# Fitting a minibinder to a MobA-like NTP transferase domain

The binder covered a mixed surface on its target, a MobA-like NTP transferase domain-containing protein from Pseudomonadota. Helices, strand and loops all contributed, placing nonpolar side chains among charged ones.

Target sequence: MGVVLAGGRSSRMGRDKALLHWQGRPLLEHQCATLLAAGVDDVRISGARAHPLAIPDRHPQRGPLGGLSSVVDALGDVALLIVPVDMPRLTPALLARLRTAEACAACVHFADHVLPMRLRVDAETRAALDALMAADDDRARSLRALRQRVGAHALPLSAAETAQLRDCNTQADWDEVQP

Starting minibinder, 94 residues: SSEKEKVLKKYFKKFIEILKDKKPSQISEAFKEYFKERKKAVKELEKKGFSGEDIEEVQDLMDKDFVKLLASKFPKKEEKKKIMKEYAKHRALN

Predicted starting complex, target first:
């Protein structure tokens, strides 16, 4: 299962950056297509959107963990390949590395990056997620903390691959990556 | 606006007709016919002067309506999974 993290309607350009166009389609749609090309058989969007693939965040203002919790509640036990909406340069080949590497690991990610990540959802993962969601401290509710609880394996990145993880958060960033 | 609602209502009737004689084995075919009709709705909204943002909103609402109609007609768990998988694929192509 592929998941696009599009939670939070924050936009540095006065509108939702997930709806900015990348190569002739909204960034959100681009990321869904990239996940499908990486070999996942289905996709969902984490966020409060009218989009038919959206799973609303039932825990607003609890960061990416709240969105992930809502996805897990809706889908049950499934392997997730999770990408942020703001990394338009991610390739199917790089995501396929993440999907297939360390098959027994509960979580796989790239060195020095929280996202993209692969997460196995099972009883242990749900218990860890539930414990973090019950914490009152905003800093305790993080994807990094989830990785620490379930155990994670970091994959190396080449310089060329690292460039694929550059985010786009402003109109200037966006203009630089347009064809 | 009432113009967007009129288009939604007009095309909802067409979506019901697409599904009238469809079986679960025809979910992909149903989506092909649906997206053909959705393209006609987009052209109608463009002629009426709606913005790209308004048109994308209507597309999402139409997609929701059609997925709901399919899920109502094919309510089994495995049929609903197939509906969502086929929708994700067809959406990515359109």
């Amino acid at each position: 299962m592929g998941v696009v993290l599009a939670g939070g309607r924050s936009s540095r350009m006065g509108r939702d950056k997930a709806l900015l166009h990348w190569q002739g389609r909204p960034l959100l749609e681009h990321q869904c297509a990239t996940l499908l090309a990486a070999g996942v058989d289905d996709v969902r969007i984490s966020g409060a959107r009218a989009h038919p693939l959206a799973i609303p965040d039932r825990h607003p203002q609890r960061g990416p963990l709240g969105g992930l919790s809502s996805v897990v509640d809706a889908l049950g036990d499934v392997a997730l390949l999770i990408v942020p909406v703001d990394m338009p340069r991610l390739t199917p080949a790089l995501l396929a590395r993440l999907r297939t590497a360390e098959a027994c690991a509960a979580c796989v990610h790239f060195a020095d990056h929280v996202l993209p990540m692969r997460l196995r959802v099972d009883a242990e993962t749900r218990a860890a997620l539930d414990a973090l969601m019950a914490a009152d401290d905003d800093r305790a509710r993080s994807l990094r903390a989830l990785r620490q609880r379930v155990g994670a394996h970091a994959l190396p990145l080449s310089a060329a691959e690292t460039a694929q993880l550059r985010d786009c958060n402003t109109q200037a960033d966006w203009d630089e990556v347009q064809p | 606006s009432s113009e967007k609602e009129k288009v939604l209502k007009k095309y909802f009737k067409k979506f019901i007709e697409i599904l009238k004689d469809k079986k679960p084995s025809q979910i992909s075919e149903a989506f092909k016919e649906y997206f053909k009709e959705r393209k006609k709705a987009v052209k109608e909204l463009e002629k009426k002067g709606f913005s790209g943002e308004d048109i994308e909103e209507v597309q999402d609402l139409m997609d929701k309506d059609f997925v709901k109609l399919l899920a109502s007609k094919f309510p089994k768990k495995e049929e609903k999974k197939k509906i969502m998988k086929e929708y994700a694929k067809h959406r990515a192509l359109n």

On the target, L19, L28, E29, A33 and L36 lay in helices, and D42, V43 and R44 in a strand. Loops supplied H21, R25, P26, D41 and the stretch from A50 to L53. The binder faced this surface with its helices 3 and 4.

The structures were computed rather than measured, so every effect on binding is a prediction too. Each design was made by editing the best binder so far, called the reference, and was compared with it.

## 1. K64F

K64, on binder helix 3, hydrogen-bonded to the backbone of target A50 and rested against target P52. With phenylalanine in its place, computed binding went down sharply. The variant could not be placed reliably on the target. Losing the hydrogen bond or fitting a rigid ring beside the loop may have been the difficulty.

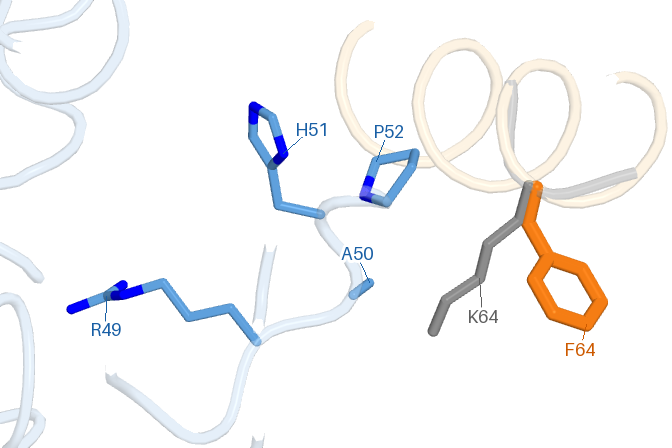
K64F overlaid on the reference pose, with the old side chain gray, the new one orange and target R49, A50, H51 and P52 blue. Each close-up shows one of several predicted models, with close polar atoms joined by dashes; some don't hold up in repeat predictions, and the text doesn't count them.

## 2. G52E+R91N

Binder G52, on helix 3, had no lasting contact with the target. R91, on helix 4, formed a salt bridge with target E29 and a hydrogen bond with target H51. Computed binding went up, and both edits entered the reference.

Binder E52 now lay against target H21, while N91 hydrogen-bonded to target E29 and made a backbone hydrogen bond with target R25. Elsewhere, binder E56 gained contacts with target H21 and P26, K64 loosened from target A50 and P52, and D60 came near the like charge of target E29. The binder seemed to have settled toward H21, though neither edit could be credited alone.

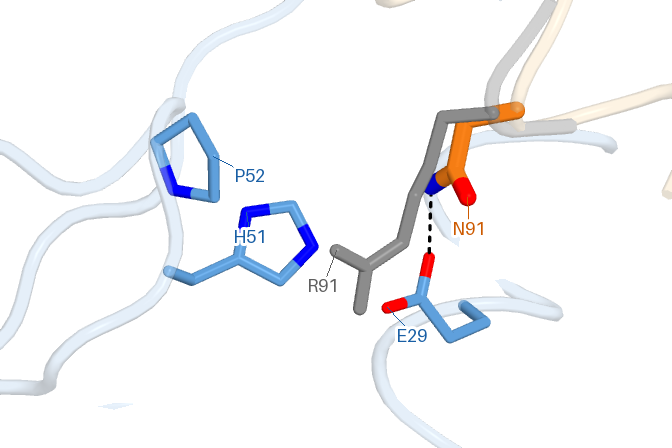
R91N beside target E29, H51 and P52.

## 3. E56A+V67M

Both edits fell on helix 3, where E56 hydrogen-bonded to target H21 and touched P26, and V67 only grazed target P52. Computed binding held about level, and the reference stayed. Neither new residue kept a steady contact, although binder K64 settled against target A50. Perhaps the glutamate contributed little, or other changes offset its loss.

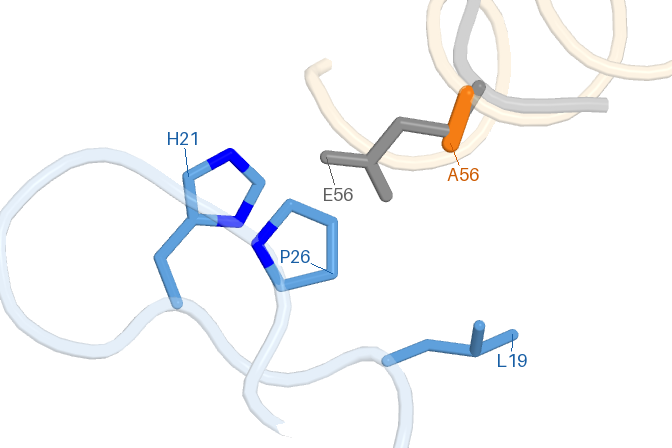
E56A with target L19, H21 and P26.

## 4. K85H+A92E

On helix 4, K85 lay against target D41 and D42, while A92 touched target A33 and made a backbone hydrogen bond with R25. This pair sent computed binding far down and left no dependable pose. Removing a positive charge beside two aspartates and putting a larger, charged group in alanine's place were both plausible costs.

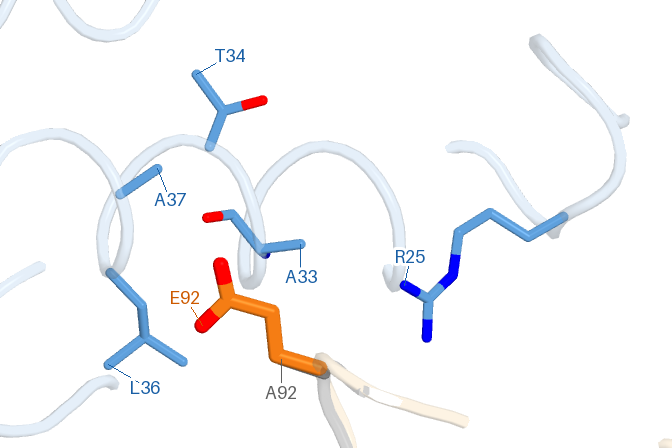
A92E overlaid on the reference pose, near target R25, A33 and L36.

## 5. K64I

In the current reference, K64 on helix 3 only brushed target A50 and P52. Isoleucine took computed binding down steeply, and the binder's placement became uncertain. Such light contacts did not explain so large a loss.

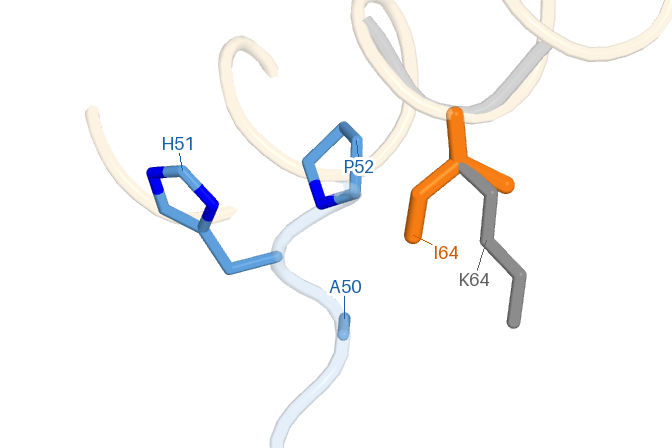
K64I overlaid on the reference pose, beside target A50, H51 and P52.

## 6. M84W

M84, on helix 4, made glancing contact with target D42, R44, P52 and L53. Computed binding fell a long way with tryptophan. No trustworthy arrangement emerged, but the broad ring may have needed more room than flexible methionine did.

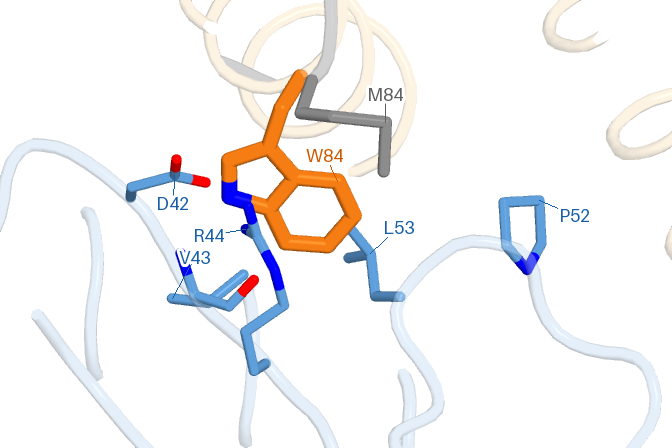
M84W overlaid on the reference pose, among target D42, R44, P52 and L53.

## 7. A92L

This edit enlarged A92, the helix 4 residue that sat against target A33 and shared a backbone hydrogen bond with R25. The result was a large drop in computed binding, with no reliable pose. Since leucine is nonpolar like alanine, size was the likely problem.

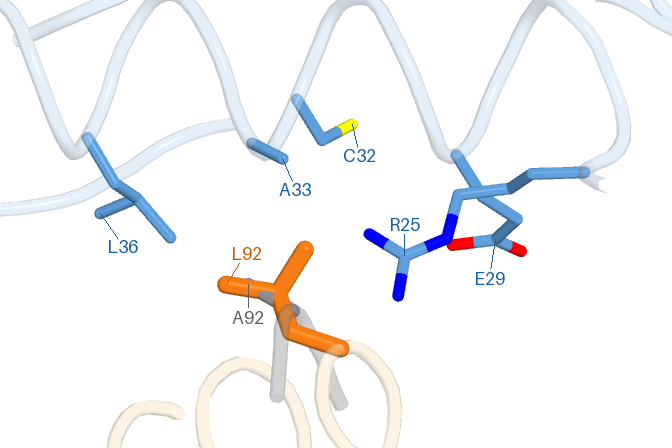
A92L with target R25, E29, C32, A33 and L36.

## 8. E56Y

On helix 3, E56 hydrogen-bonded to target H21 and leaned on P26. Tyrosine moved computed binding up and was carried forward. Y56 preserved both interactions and also packed against the histidine. Its ring probably added useful contact surface while its hydroxyl could still hydrogen-bond, a combination neither glutamate nor alanine offered.

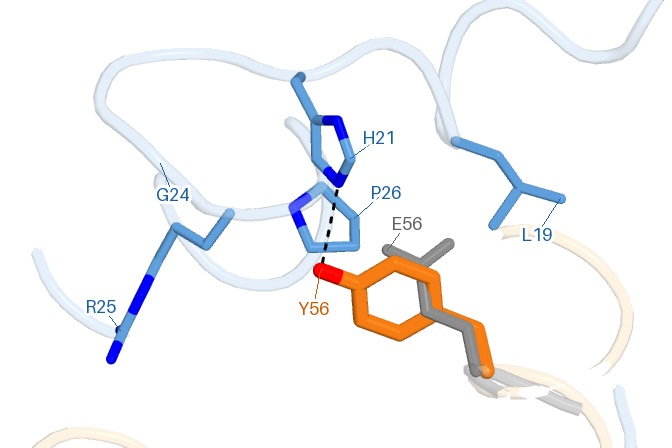
E56Y near target L19, H21, R25 and P26.

## 9. M84K+Y87F

Two helix 4 residues changed together: M84, which skimmed target D42, R44, P52 and L53, and Y87, which pressed against target H51, P52 and L53. Computed binding went down heavily, and the complex could not be modelled with confidence. Lysine may have been unwelcome near target R44, or the tyrosine hydroxyl may have mattered. The design could not separate these possibilities.

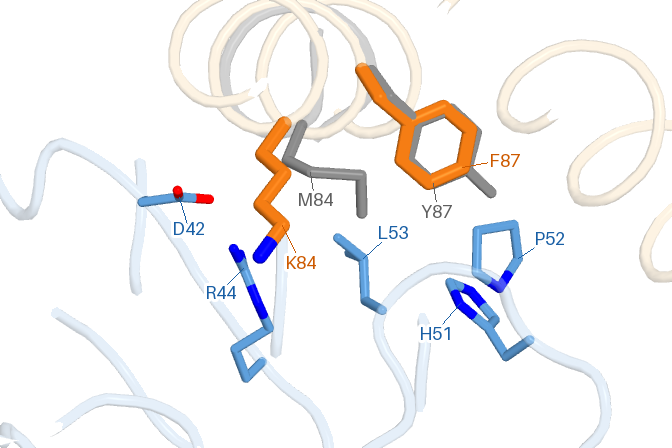
M84K+Y87F overlaid on the reference pose, with target D42, R44, H51, P52 and L53.

## 10. N91Y

N91, on helix 4, held a hydrogen bond to target E29. When it became tyrosine, computed binding went down.

Yet Y91 touched target E29, C32, H51 and L53 and hydrogen-bonded to H51. Binder D60 also traded its closeness to target E29 for a salt bridge with R49, and binder V67 and M84 met target P52. These gains did not explain the result. One possibility was that asparagine's short, neutral link to E29 suited the site better than tyrosine or the original arginine did.

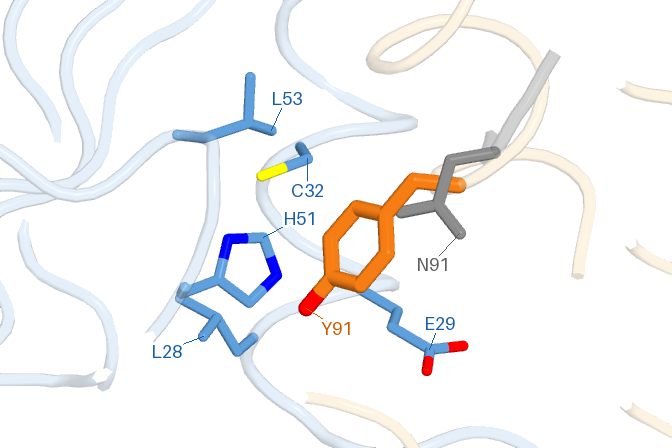
N91Y among target L28, E29, C32, H51 and L53.

## 11. D60S

D60, on helix 3, touched target A50 and H51, with its negative charge close to that of target E29. Computed binding rose with serine, making this design the reference.

S60 stayed against target A50 and hydrogen-bonded to its backbone. Binder Y56 now reached target L19 and E29, forming a hydrogen bond with the latter. Removing the charge probably relieved repulsion and let helix 3 sit more comfortably.

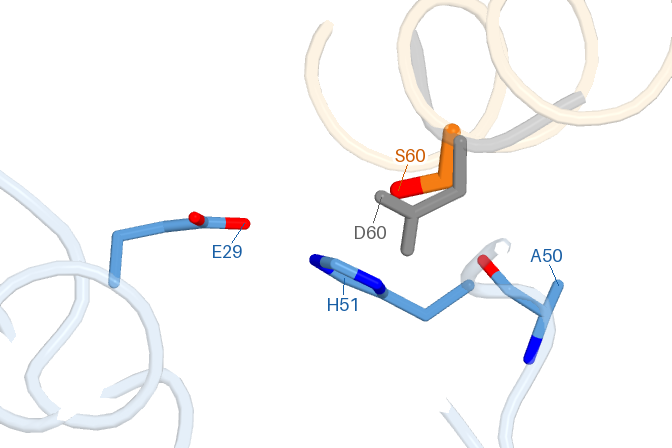
D60S beside target E29, A50 and H51.

## 12. A92E

Glutamate was now tried alone at helix 4 position 92, where alanine still met target A33 and R25. Down went computed binding, by a wide margin. E92 kept the backbone hydrogen bond with target R25 and touched A33 and L36, but binder K64 lost its contacts with target A50, H51 and P52. As with leucine, extra bulk seemed to disturb the fit.

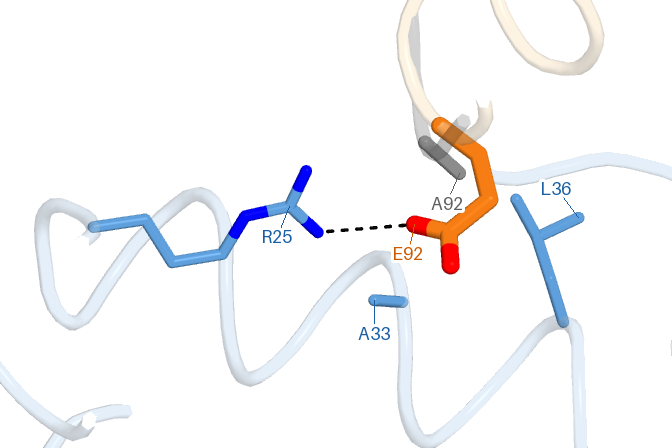
A92E beside target R25, A33 and L36.

## 13. M84W

By now M84, on helix 4, rested against target R44, P52 and L53. Tryptophan again lowered computed binding, though less severely than in design 6. W84 kept those partners, but binder S60 lost its hydrogen bond to target A50, V67 left target P52, and A88 left target L53. The ring apparently fitted at its neighbours' expense.

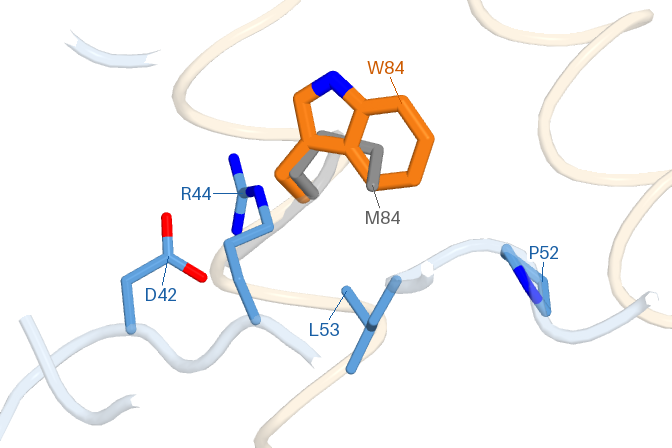
M84W with target D42, R44, P52 and L53.

## 14. K64Y

In this reference, K64 on helix 3 lay along target A50, H51 and P52. Computed binding declined with tyrosine. Y64 made only faint contact with target H51 and P52, and binder S60 lost its hydrogen bond to target A50. Together with the phenylalanine result, this suggested that a flat ring matched the loop poorly here.

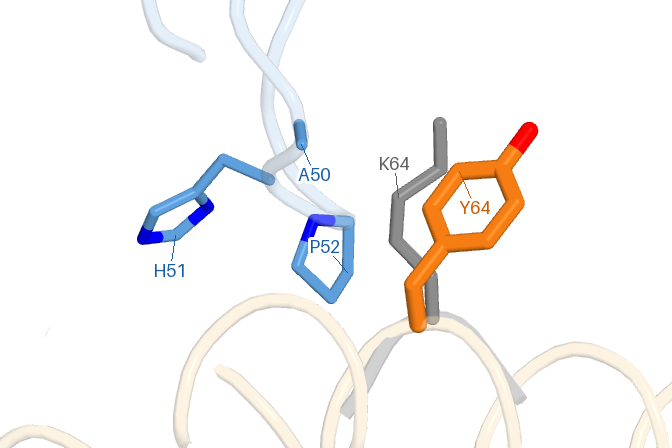
K64Y beside target A50, H51 and P52.

## 15. A88Y

The small A88, on helix 4, sat against target L53. Replacing it with tyrosine drove computed binding far down. Y88 reached target L36, D42 and L53, hydrogen-bonding to D42 and the backbone of V43. However, binder K64 came away from target A50 and H51, and V67 from target P52. The large side chain may have propped helix 3 off that loop.

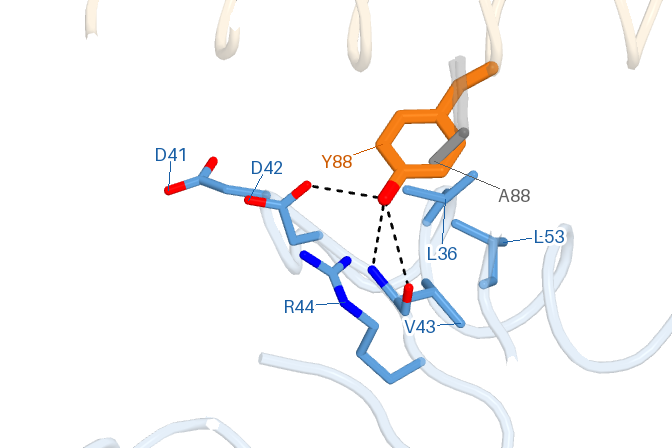
A88Y among target L36, D42, V43 and L53.

## 16. K85Y

K85, on helix 4, formed a salt bridge with target D41 and touched D42. With tyrosine there, computed binding went down. Y85 merely rested on target D41, so the likely cost was the positive charge that had complemented this acidic patch.

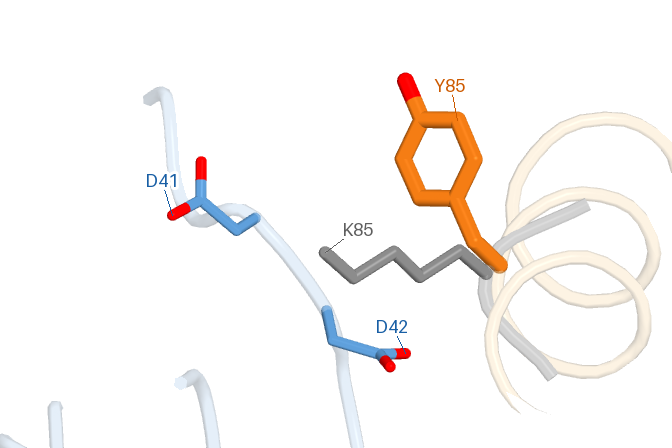
K85Y beside target D41 and D42.

## 17. D63W

D63, on helix 3, lay against target P52. A steep fall in computed binding followed the edit to tryptophan, and no convincing pose remained. Aromatic rings often pair well with proline, but this one may have lacked space among the binder residues already around it.

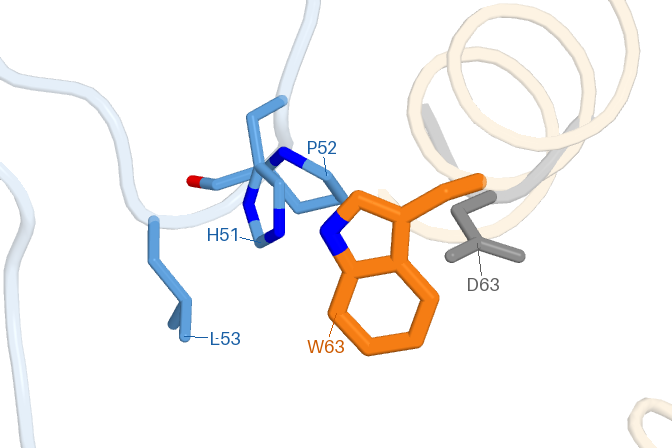
D63W overlaid on the reference pose, near target H51, P52 and L53.

## 18. K64I

Isoleucine was tried again at helix 3 position 64, where lysine contacted target A50, H51 and P52. Computed binding went up, and the edit was kept. I64 held the same partners, although binder S60 lost its hydrogen bond to target A50.

The same edit had sharply lowered computed binding in design 5, before E56Y and D60S. Those edits may have seated the helix so that a branched, nonpolar side chain could pack usefully against the loop.

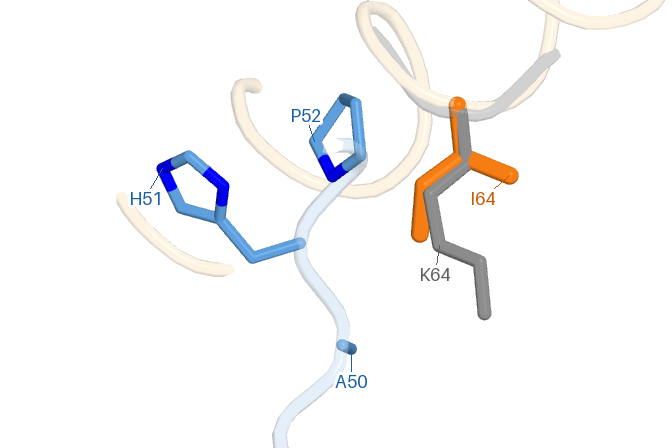
K64I beside target A50, H51 and P52.

## What the target wanted from a binder

Design 18 was the best overall. It carried G52E+E56Y+D60S+K64I+R91N, and its computed binding was far above that of the start, with a confidently predicted interface.

Final sequence: SSEKEKVLKKYFKKFIEILKDKKPSQISEAFKEYFKERKKAVKELEKKGFSEEDIYEVQSLMDIDFVKLLASKFPKKEEKKKIMKEYAKHNALN

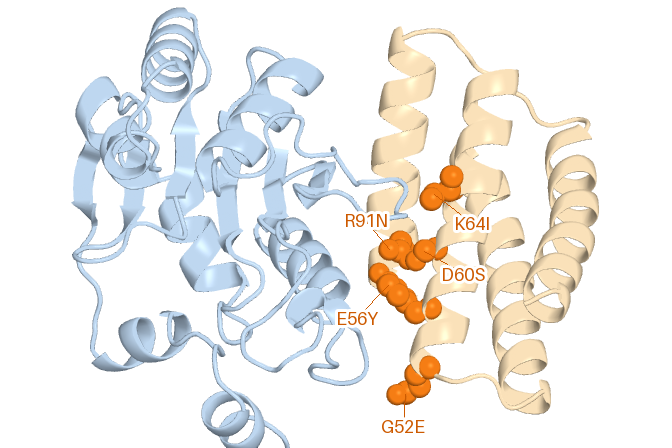
The whole final complex, with the target pale blue, the binder pale orange and side chains that differ from the start as orange spheres.

The predictions favored close packing around the target loop from A50 to L53, supplied by binder D63, I64, V67, M84, Y87 and A88. Methionine was preferred to tryptophan at 84, and isoleucine was preferred to lysine at 64 only in the later background containing Y56 and S60.

Around that centre, they favored tyrosine at binder position 56, which finally lay against target L19 and P26 and hydrogen-bonded to E29. They also favored a small, neutral residue at 60 and a positive one at 85, facing target D41 and D42. Binder E52 and N91 were favored as a pair, meeting target H21 and E29 respectively.

The things to avoid were a negative charge at binder position 60, aromatic rings at 63, 64, 84, 85 and 91, and bulky replacements for the alanines at 88 and 92. Larger side chains sometimes made new contacts while computed binding went down, often as other binder residues lost their hold on the central loop.